Client: The target is a cysteine-rich CPCC domain-containing protein from Gammaproteobacteria: MVKDNKIMDRFVSMEKHGCPICGYSDITVLDDFNLTTYEICECCGSESGVEYDQYSTPEAITKVRNEWVVEKRCEWWGDKSSIPKDWVPYSQMKSAGIKVPNRD

The starting design is a 77-residue minibinder: QTAAEKEEEKKEKMKKMRLELRDYRAAMMAIVKMIMMIMMNPGGGAMEKIMELMKEHMELYKESMALQKEYMAFKAQ

Where do they meet?

Consultant: The binder's first helix lies against target strand residues Tyr38, Glu39, Ile40 and Glu47 and loop residues including Asp31, Glu51, Glu75 and Trp77, an acidic surface with hydrophobic patches. All structures and binding changes here are computed, not observed.

Client: Binder Pro42 sits in a loop, with no steady target contact. Does Pro42Gly make the binder less sticky?

Consultant: Yes, far less sticky in the prediction, with no reliable pose. Contacts don't explain it, though flexible glycine may loosen the loop.

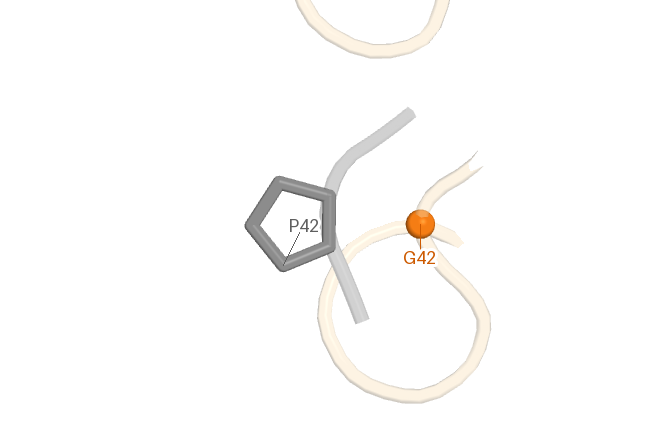
Pro42Gly, with no target residue nearby; close-ups show old side chains gray, new ones orange and target residues blue. In every panel, a dashed line is a polar contact in that particular model; a bond that most other predictions lack is treated as absent in the text.

Client: Lys75, on the binder's second helix, also lacks a steady contact. Is the Lys75Leu variant a weaker or stronger partner?

Consultant: Weaker, the prediction suggests. Leucine makes no contact either, and binder Arg22 loses its salt bridge to target Glu39, for no evident reason.

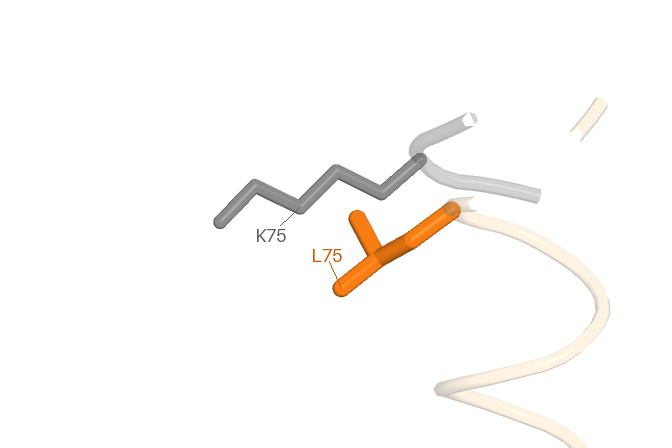
Lys75Leu, with no target residue close enough to draw.

Client: On the first helix, Met14 has no steady partner and Met29 rests on target Tyr38. True or false: Met14Glu/Met29Gln weakens binding.

Consultant: False; predicted binding is much stronger, and this becomes the current lead. Gln29 stays on Tyr38 and hydrogen-bonds to target Thr36's backbone, while Glu14 makes no steady contact. The amide plausibly helps, but neither change appears alone.

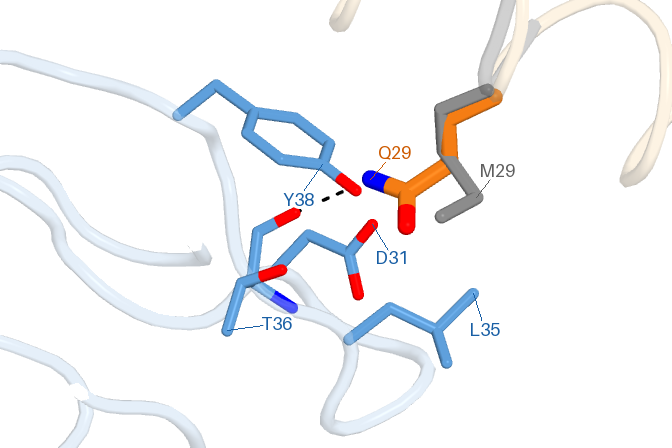
Met29Gln beside target Asp31, Leu35, Thr36 and Tyr38.

Client: Binder Ala26 only grazes target Thr37 and Tyr38. Is Ala26Lys expected to keep, gain or lose binding?

Consultant: It is expected to gain, and becomes the current lead. Lys26 forms a salt bridge with target Glu39, although binder Arg22 stops packing on target Glu47. The long, positive side chain probably reaches a charge alanine cannot.

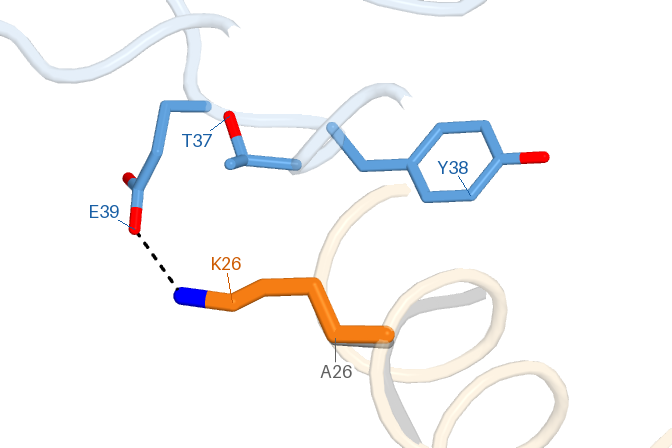
Ala26Lys beside target Thr37, Tyr38 and Glu39.

Client: Binder Lys11 pairs with target Glu75, and Lys26 with Glu39. In what direction, if any, would Lys11Glu/Lys26Ala move binding?

Consultant: Downward, as modelled. Both salt bridges go, as does binder Arg22's to Glu39, though it regains contact with target Glu47. Undoing Ala26Lys probably costs something; Glu11's share is unclear.

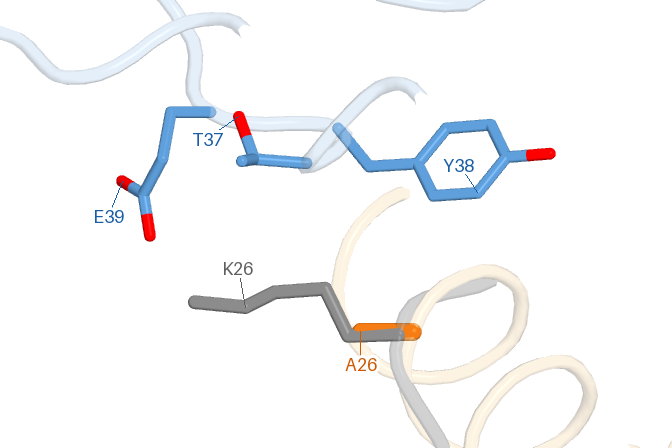
Lys26Ala beside target Thr37, Tyr38 and Glu39.

Client: Binder Lys33 pairs with target Asp31, and binder Met36 brushes target Met1. Does Lys33His/Met36Trp make a weaker binder?

Consultant: Yes, a weaker one is predicted. His33 merely skims target Phe33, and Trp36 target Asn5. Histidine is shorter and mostly uncharged, so the lost salt bridge is a likely contributor.

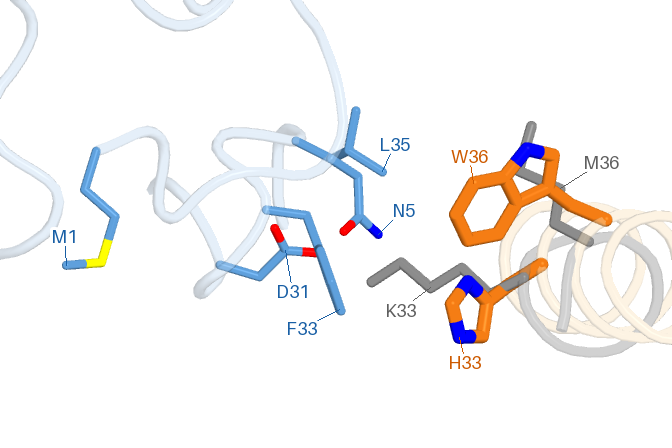
Lys33His/Met36Trp near target Met1, Asn5, Asp31 and Phe33.

Client: Binder Lys15 lies against target Trp77 and hydrogen-bonds to its backbone. With Lys15Ile, is the binder less sticky?

Consultant: Yes, less sticky by prediction. Isoleucine keeps the packing but has no side-chain donor for the hydrogen bond, which may account for the loss.

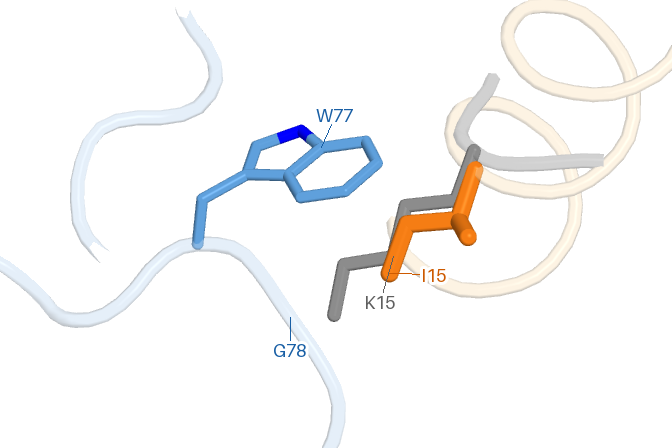
Lys15Ile beside target Trp77 and Gly78.

Client: Binder Leu19 lightly touches target Ile40 and Trp77, while binder Met40 packs against target Met1. Is Leu19Ala/Met40Trp a weaker or stronger partner?

Consultant: Much weaker, the model suggests. Ala19 only grazes Ile40, Trp40 finds no steady partner, and binder Arg22 loses its bridge to target Glu39. Reduced hydrophobic contact at either position could contribute.

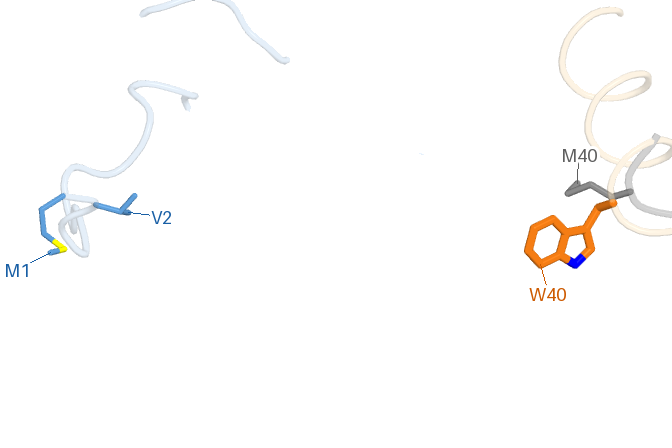
Met40Trp near target Met1 and Val2.

Client: Binder Arg25 packs against target Tyr38 and Val50 and pairs with Glu47; binder Lys26 pairs with Glu39. True or false: Arg25Val/Lys26Tyr weakens binding.

Consultant: True; predicted binding falls sharply, and no dependable pose emerges. Removing two positive charges that face glutamates is a plausible cause.

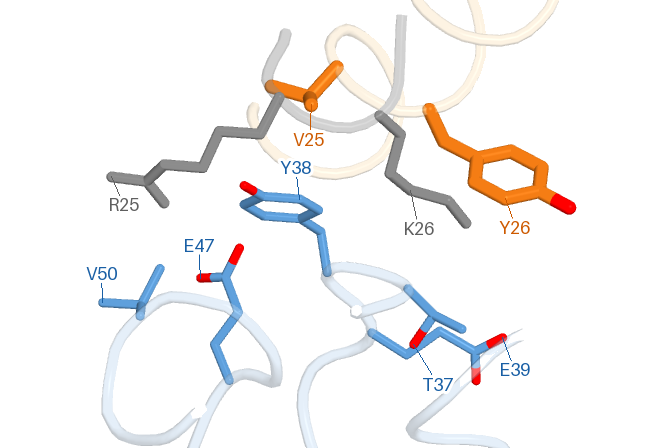
Arg25Val/Lys26Tyr with target Tyr38, Glu39, Glu47 and Val50.

Client: Binder Arg22 lies on target Tyr38 and Ile40 and pairs with Glu39, while Arg25 holds Tyr38, Val50 and Glu47. Would Arg22Tyr/Arg25Lys keep, gain or lose binding?

Consultant: It is expected to lose a great deal. Tyr22 packs on Tyr38 and Glu39, hydrogen-bonding to the latter, but leaves Ile40. Lys25 keeps Tyr38 and the Glu47 bridge but leaves Val50. Poorer coverage of those hydrophobic residues may matter.

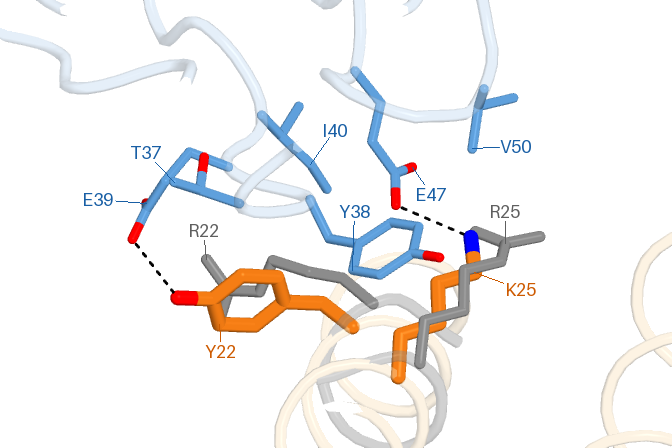
Arg22Tyr/Arg25Lys with target Tyr38, Glu39, Ile40, Glu47 and Val50.

Client: Those same arginines bridge to target Glu39 and Glu47. Which way would Arg22Ile/Arg25Glu move binding?

Consultant: Steeply downward in the prediction, without a trustworthy pose. Neither replacement can pair with a glutamate, and Glu25 would probably repel Glu47.

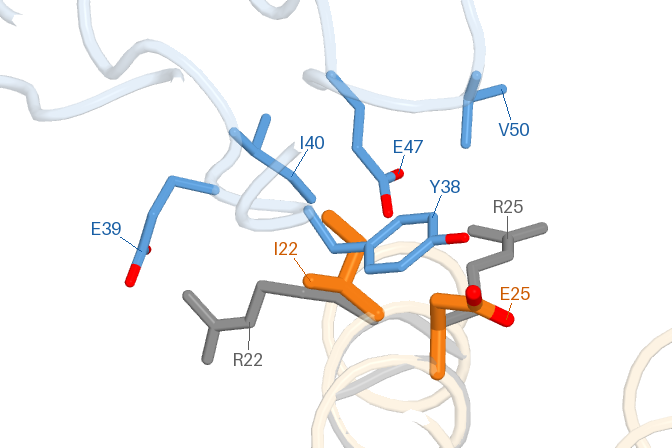
Arg22Ile/Arg25Glu laid onto the earlier design's pose, with target Tyr38, Glu39 and Glu47.

Client: Binder Arg18 packs on target Ile40, hydrogen-bonds to Gly45's backbone and pairs with Glu47 and Glu51. Does Arg18Phe make a weaker binder?

Consultant: Yes, far weaker as computed, and its placement is uncertain. This single change points to Arg18 as an anchor, presumably because a phenyl ring supplies neither its charge nor its hydrogen bonds.

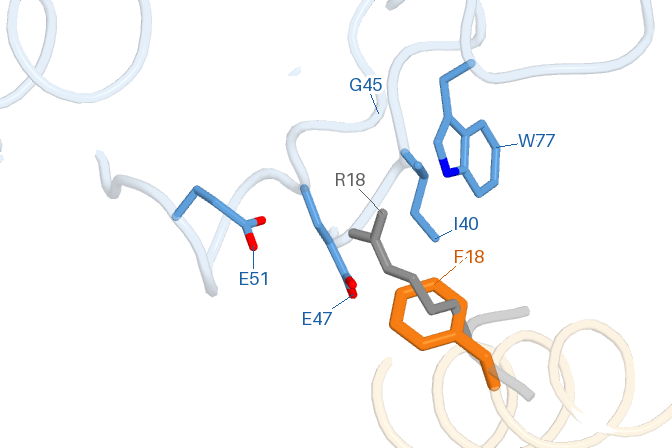
Arg18Phe with target Ile40, Gly45, Glu47 and Glu51.

Client: Binder Lys15 holds target Trp77, and Arg18 has that network around Glu47. Is Lys15Met/Arg18Thr less sticky?

Consultant: Yes, predicted to be much less sticky. Met15 packs on target Trp77 and Gly78 without the hydrogen bond, and Thr18 just brushes Ile40 and Trp77. Binder Arg22 gains packing on Glu47, but that apparently cannot replace the lost polar contacts.

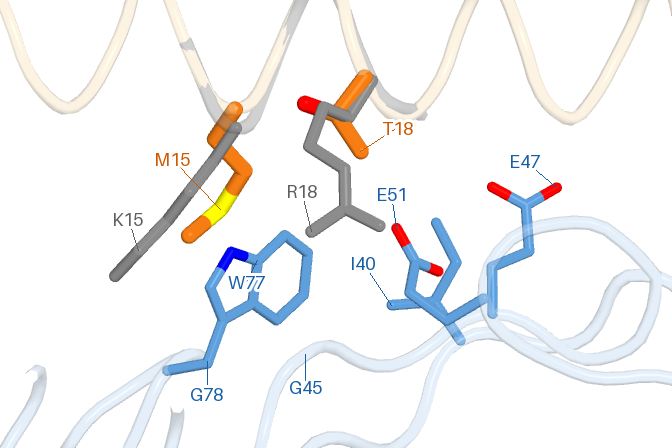
Lys15Met/Arg18Thr with target Ile40, Glu47, Glu51, Trp77 and Gly78.

Client: Binder Leu19 skims target Ile40 and Trp77, and Arg22 contacts Tyr38, Glu39 and Ile40. Is Leu19Glu/Arg22Gln a weaker or stronger partner?

Consultant: Weaker, according to the prediction. Glu19 has no steady contact; Gln22 keeps Ile40 and bonds to Tyr38's backbone but forms no salt bridge. Binder Lys26 and Lys33 gain packing on target Tyr38 and Leu35, respectively. Glutamate may suit this acidic neighborhood poorly, though the two changes can't be separated.

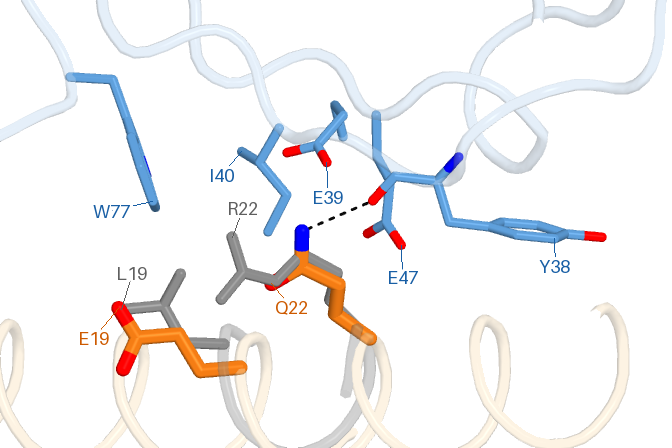
Leu19Glu/Arg22Gln with target Tyr38, Glu39, Ile40 and Trp77.

Client: Binder Arg18 pairs with target Glu47 and Glu51, and Arg22 with Glu39. True or false: Arg18Glu/Arg22Ile weakens binding.

Consultant: True; the computed loss is large, with no convincing pose. Glu18 would put negative charge beside two glutamates, a likely source of repulsion.

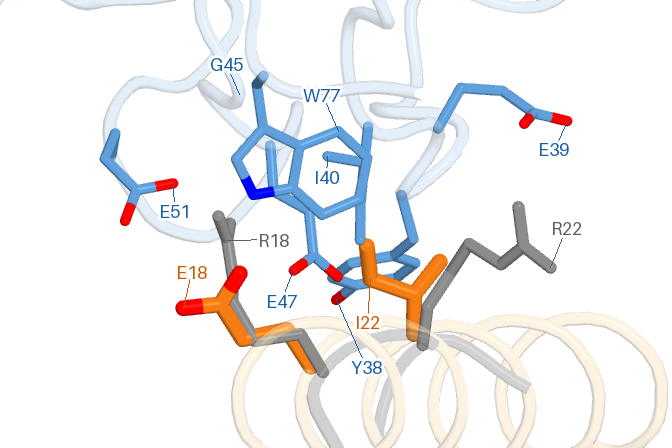
Arg18Glu/Arg22Ile laid onto the earlier design's pose, with target Glu39, Glu47 and Glu51.

Client: Binder Ala4 and Lys16 have no steady target partners. Would Ala4Glu/Lys16Glu keep, gain or lose binding?

Consultant: It is expected to keep it, and the current lead stands. Neither glutamate engages the target, so added negative charge seems tolerable there.

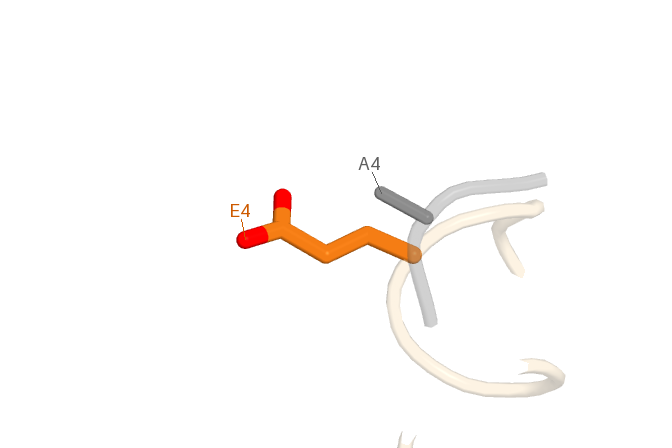
Ala4Glu, with no target residue close enough to draw.

Client: Binder Arg25 contacts target Tyr38, Val50 and Glu47, and Met36 grazes target Met1. Which way would Arg25Leu/Met36Gln move binding?

Consultant: Downward, by prediction. Leu25 retains only Tyr38, and Gln36 has no steady contact. Losing arginine's reach and charge is the likelier explanation.

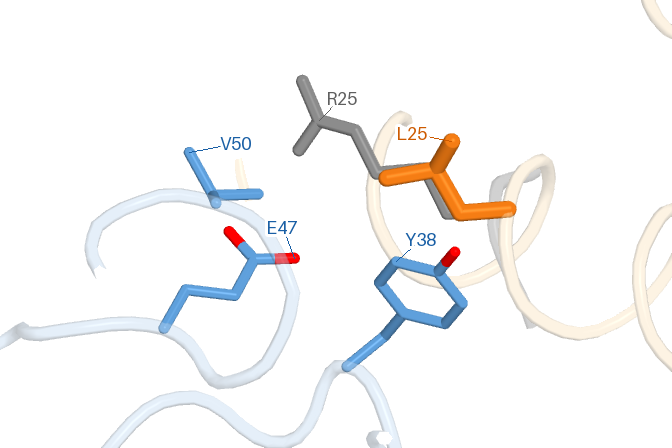
Arg25Leu with target Tyr38, Glu47 and Val50.

Client: Binder Leu19 lightly touches target Ile40 and Trp77; Arg22 packs on Tyr38 and Ile40 and pairs with Glu39. Does Leu19Tyr/Arg22Ser make a weaker binder?

Consultant: Not weaker; it is predicted to be stronger, and becomes the current lead. Tyr19 packs against Ile40 and Trp77 and hydrogen-bonds to target Glu42. Ser22 keeps Ile40 and bonds to Tyr38's backbone. Binder Arg18 gains packing on Trp77, and Lys26 on Tyr38 and Glu39. Gln22 makes similar contacts in a weaker design, which hints that tyrosine matters, but neither change is isolated.

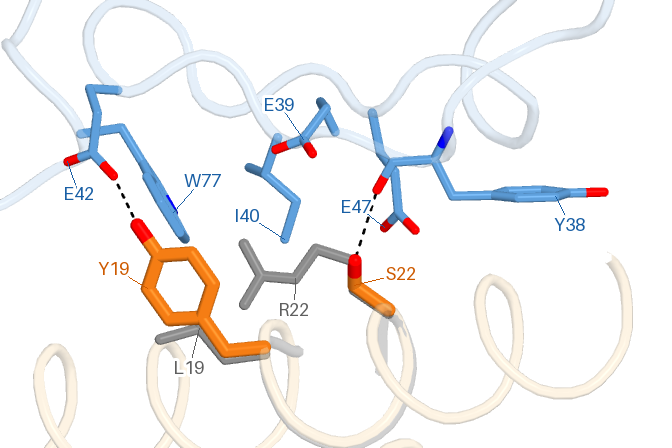
Leu19Tyr/Arg22Ser with target Tyr38, Ile40, Glu42 and Trp77.

Client: Binder Lys11 pairs with target Glu75, and Arg25 with Glu47 while resting on Tyr38 and Val50. Is Lys11Met/Arg25Trp less sticky?

Consultant: Yes, less sticky as modelled. Met11 has no steady partner, and Trp25 packs on Tyr38, Glu47 and Val50 without a salt bridge. Binder Lys15 recovers its bond to target Trp77's backbone, which had lapsed in the current lead, but the two lost charge pairs seem to outweigh that.

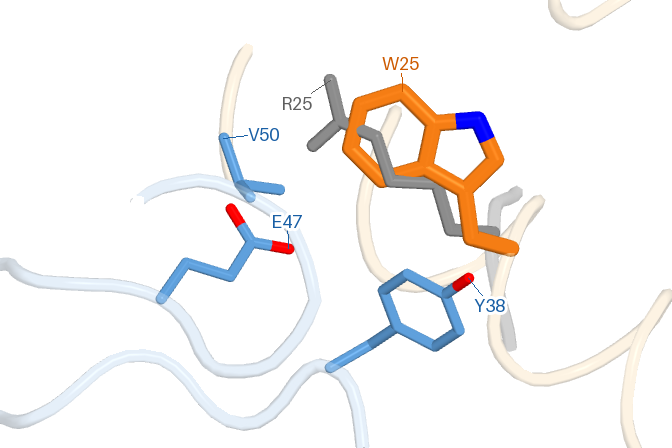
Arg25Trp with target Tyr38, Glu47 and Val50.

Client: Which design is best overall?

Consultant: The one carrying Met14Glu/Leu19Tyr/Arg22Ser/Ala26Lys/Met29Gln, predicted to bind far better than the start, with a confidently modelled interface: QTAAEKEEEKKEKEKKMRYELSDYRKAMQAIVKMIMMIMMNPGGGAMEKIMELMKEHMELYKESMALQKEYMAFKAQ

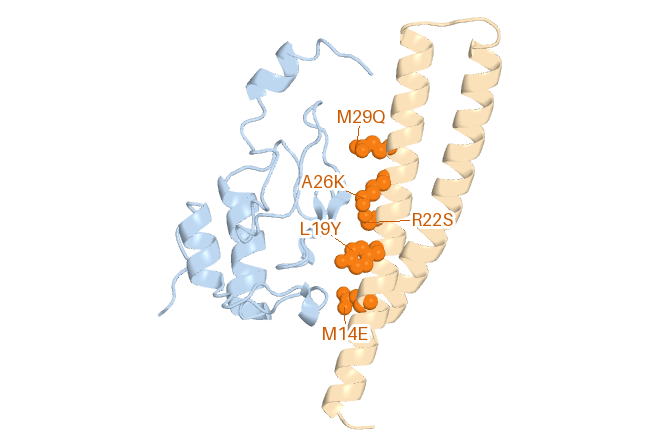
The final complex, target pale blue and binder pale orange, with side chains that differ from the start as orange spheres.

Client: What does this target want from a binder?

Consultant: The predictions favor long, positive side chains facing its acidic residues: binder Arg18 and Arg25 at target Glu47, Lys26 at Glu39, Lys11 at Glu75 and Lys33 at Asp31. Single changes support Arg18 and Lys26, plus Lys15 against target Trp77; the other evidence comes from paired changes.

They also favor packing combined with hydrogen bonding: binder Tyr19 across target Ile40, Trp77 and Glu42, a small Ser22 alongside it at Tyr38's backbone, and Gln29 at Tyr38 and Thr36. They argue against hydrophobic or acidic replacements at binder positions 18 and 25, and against assuming that residues outside the interface are free to change, since Pro42Gly and Lys75Leu both reduce predicted binding.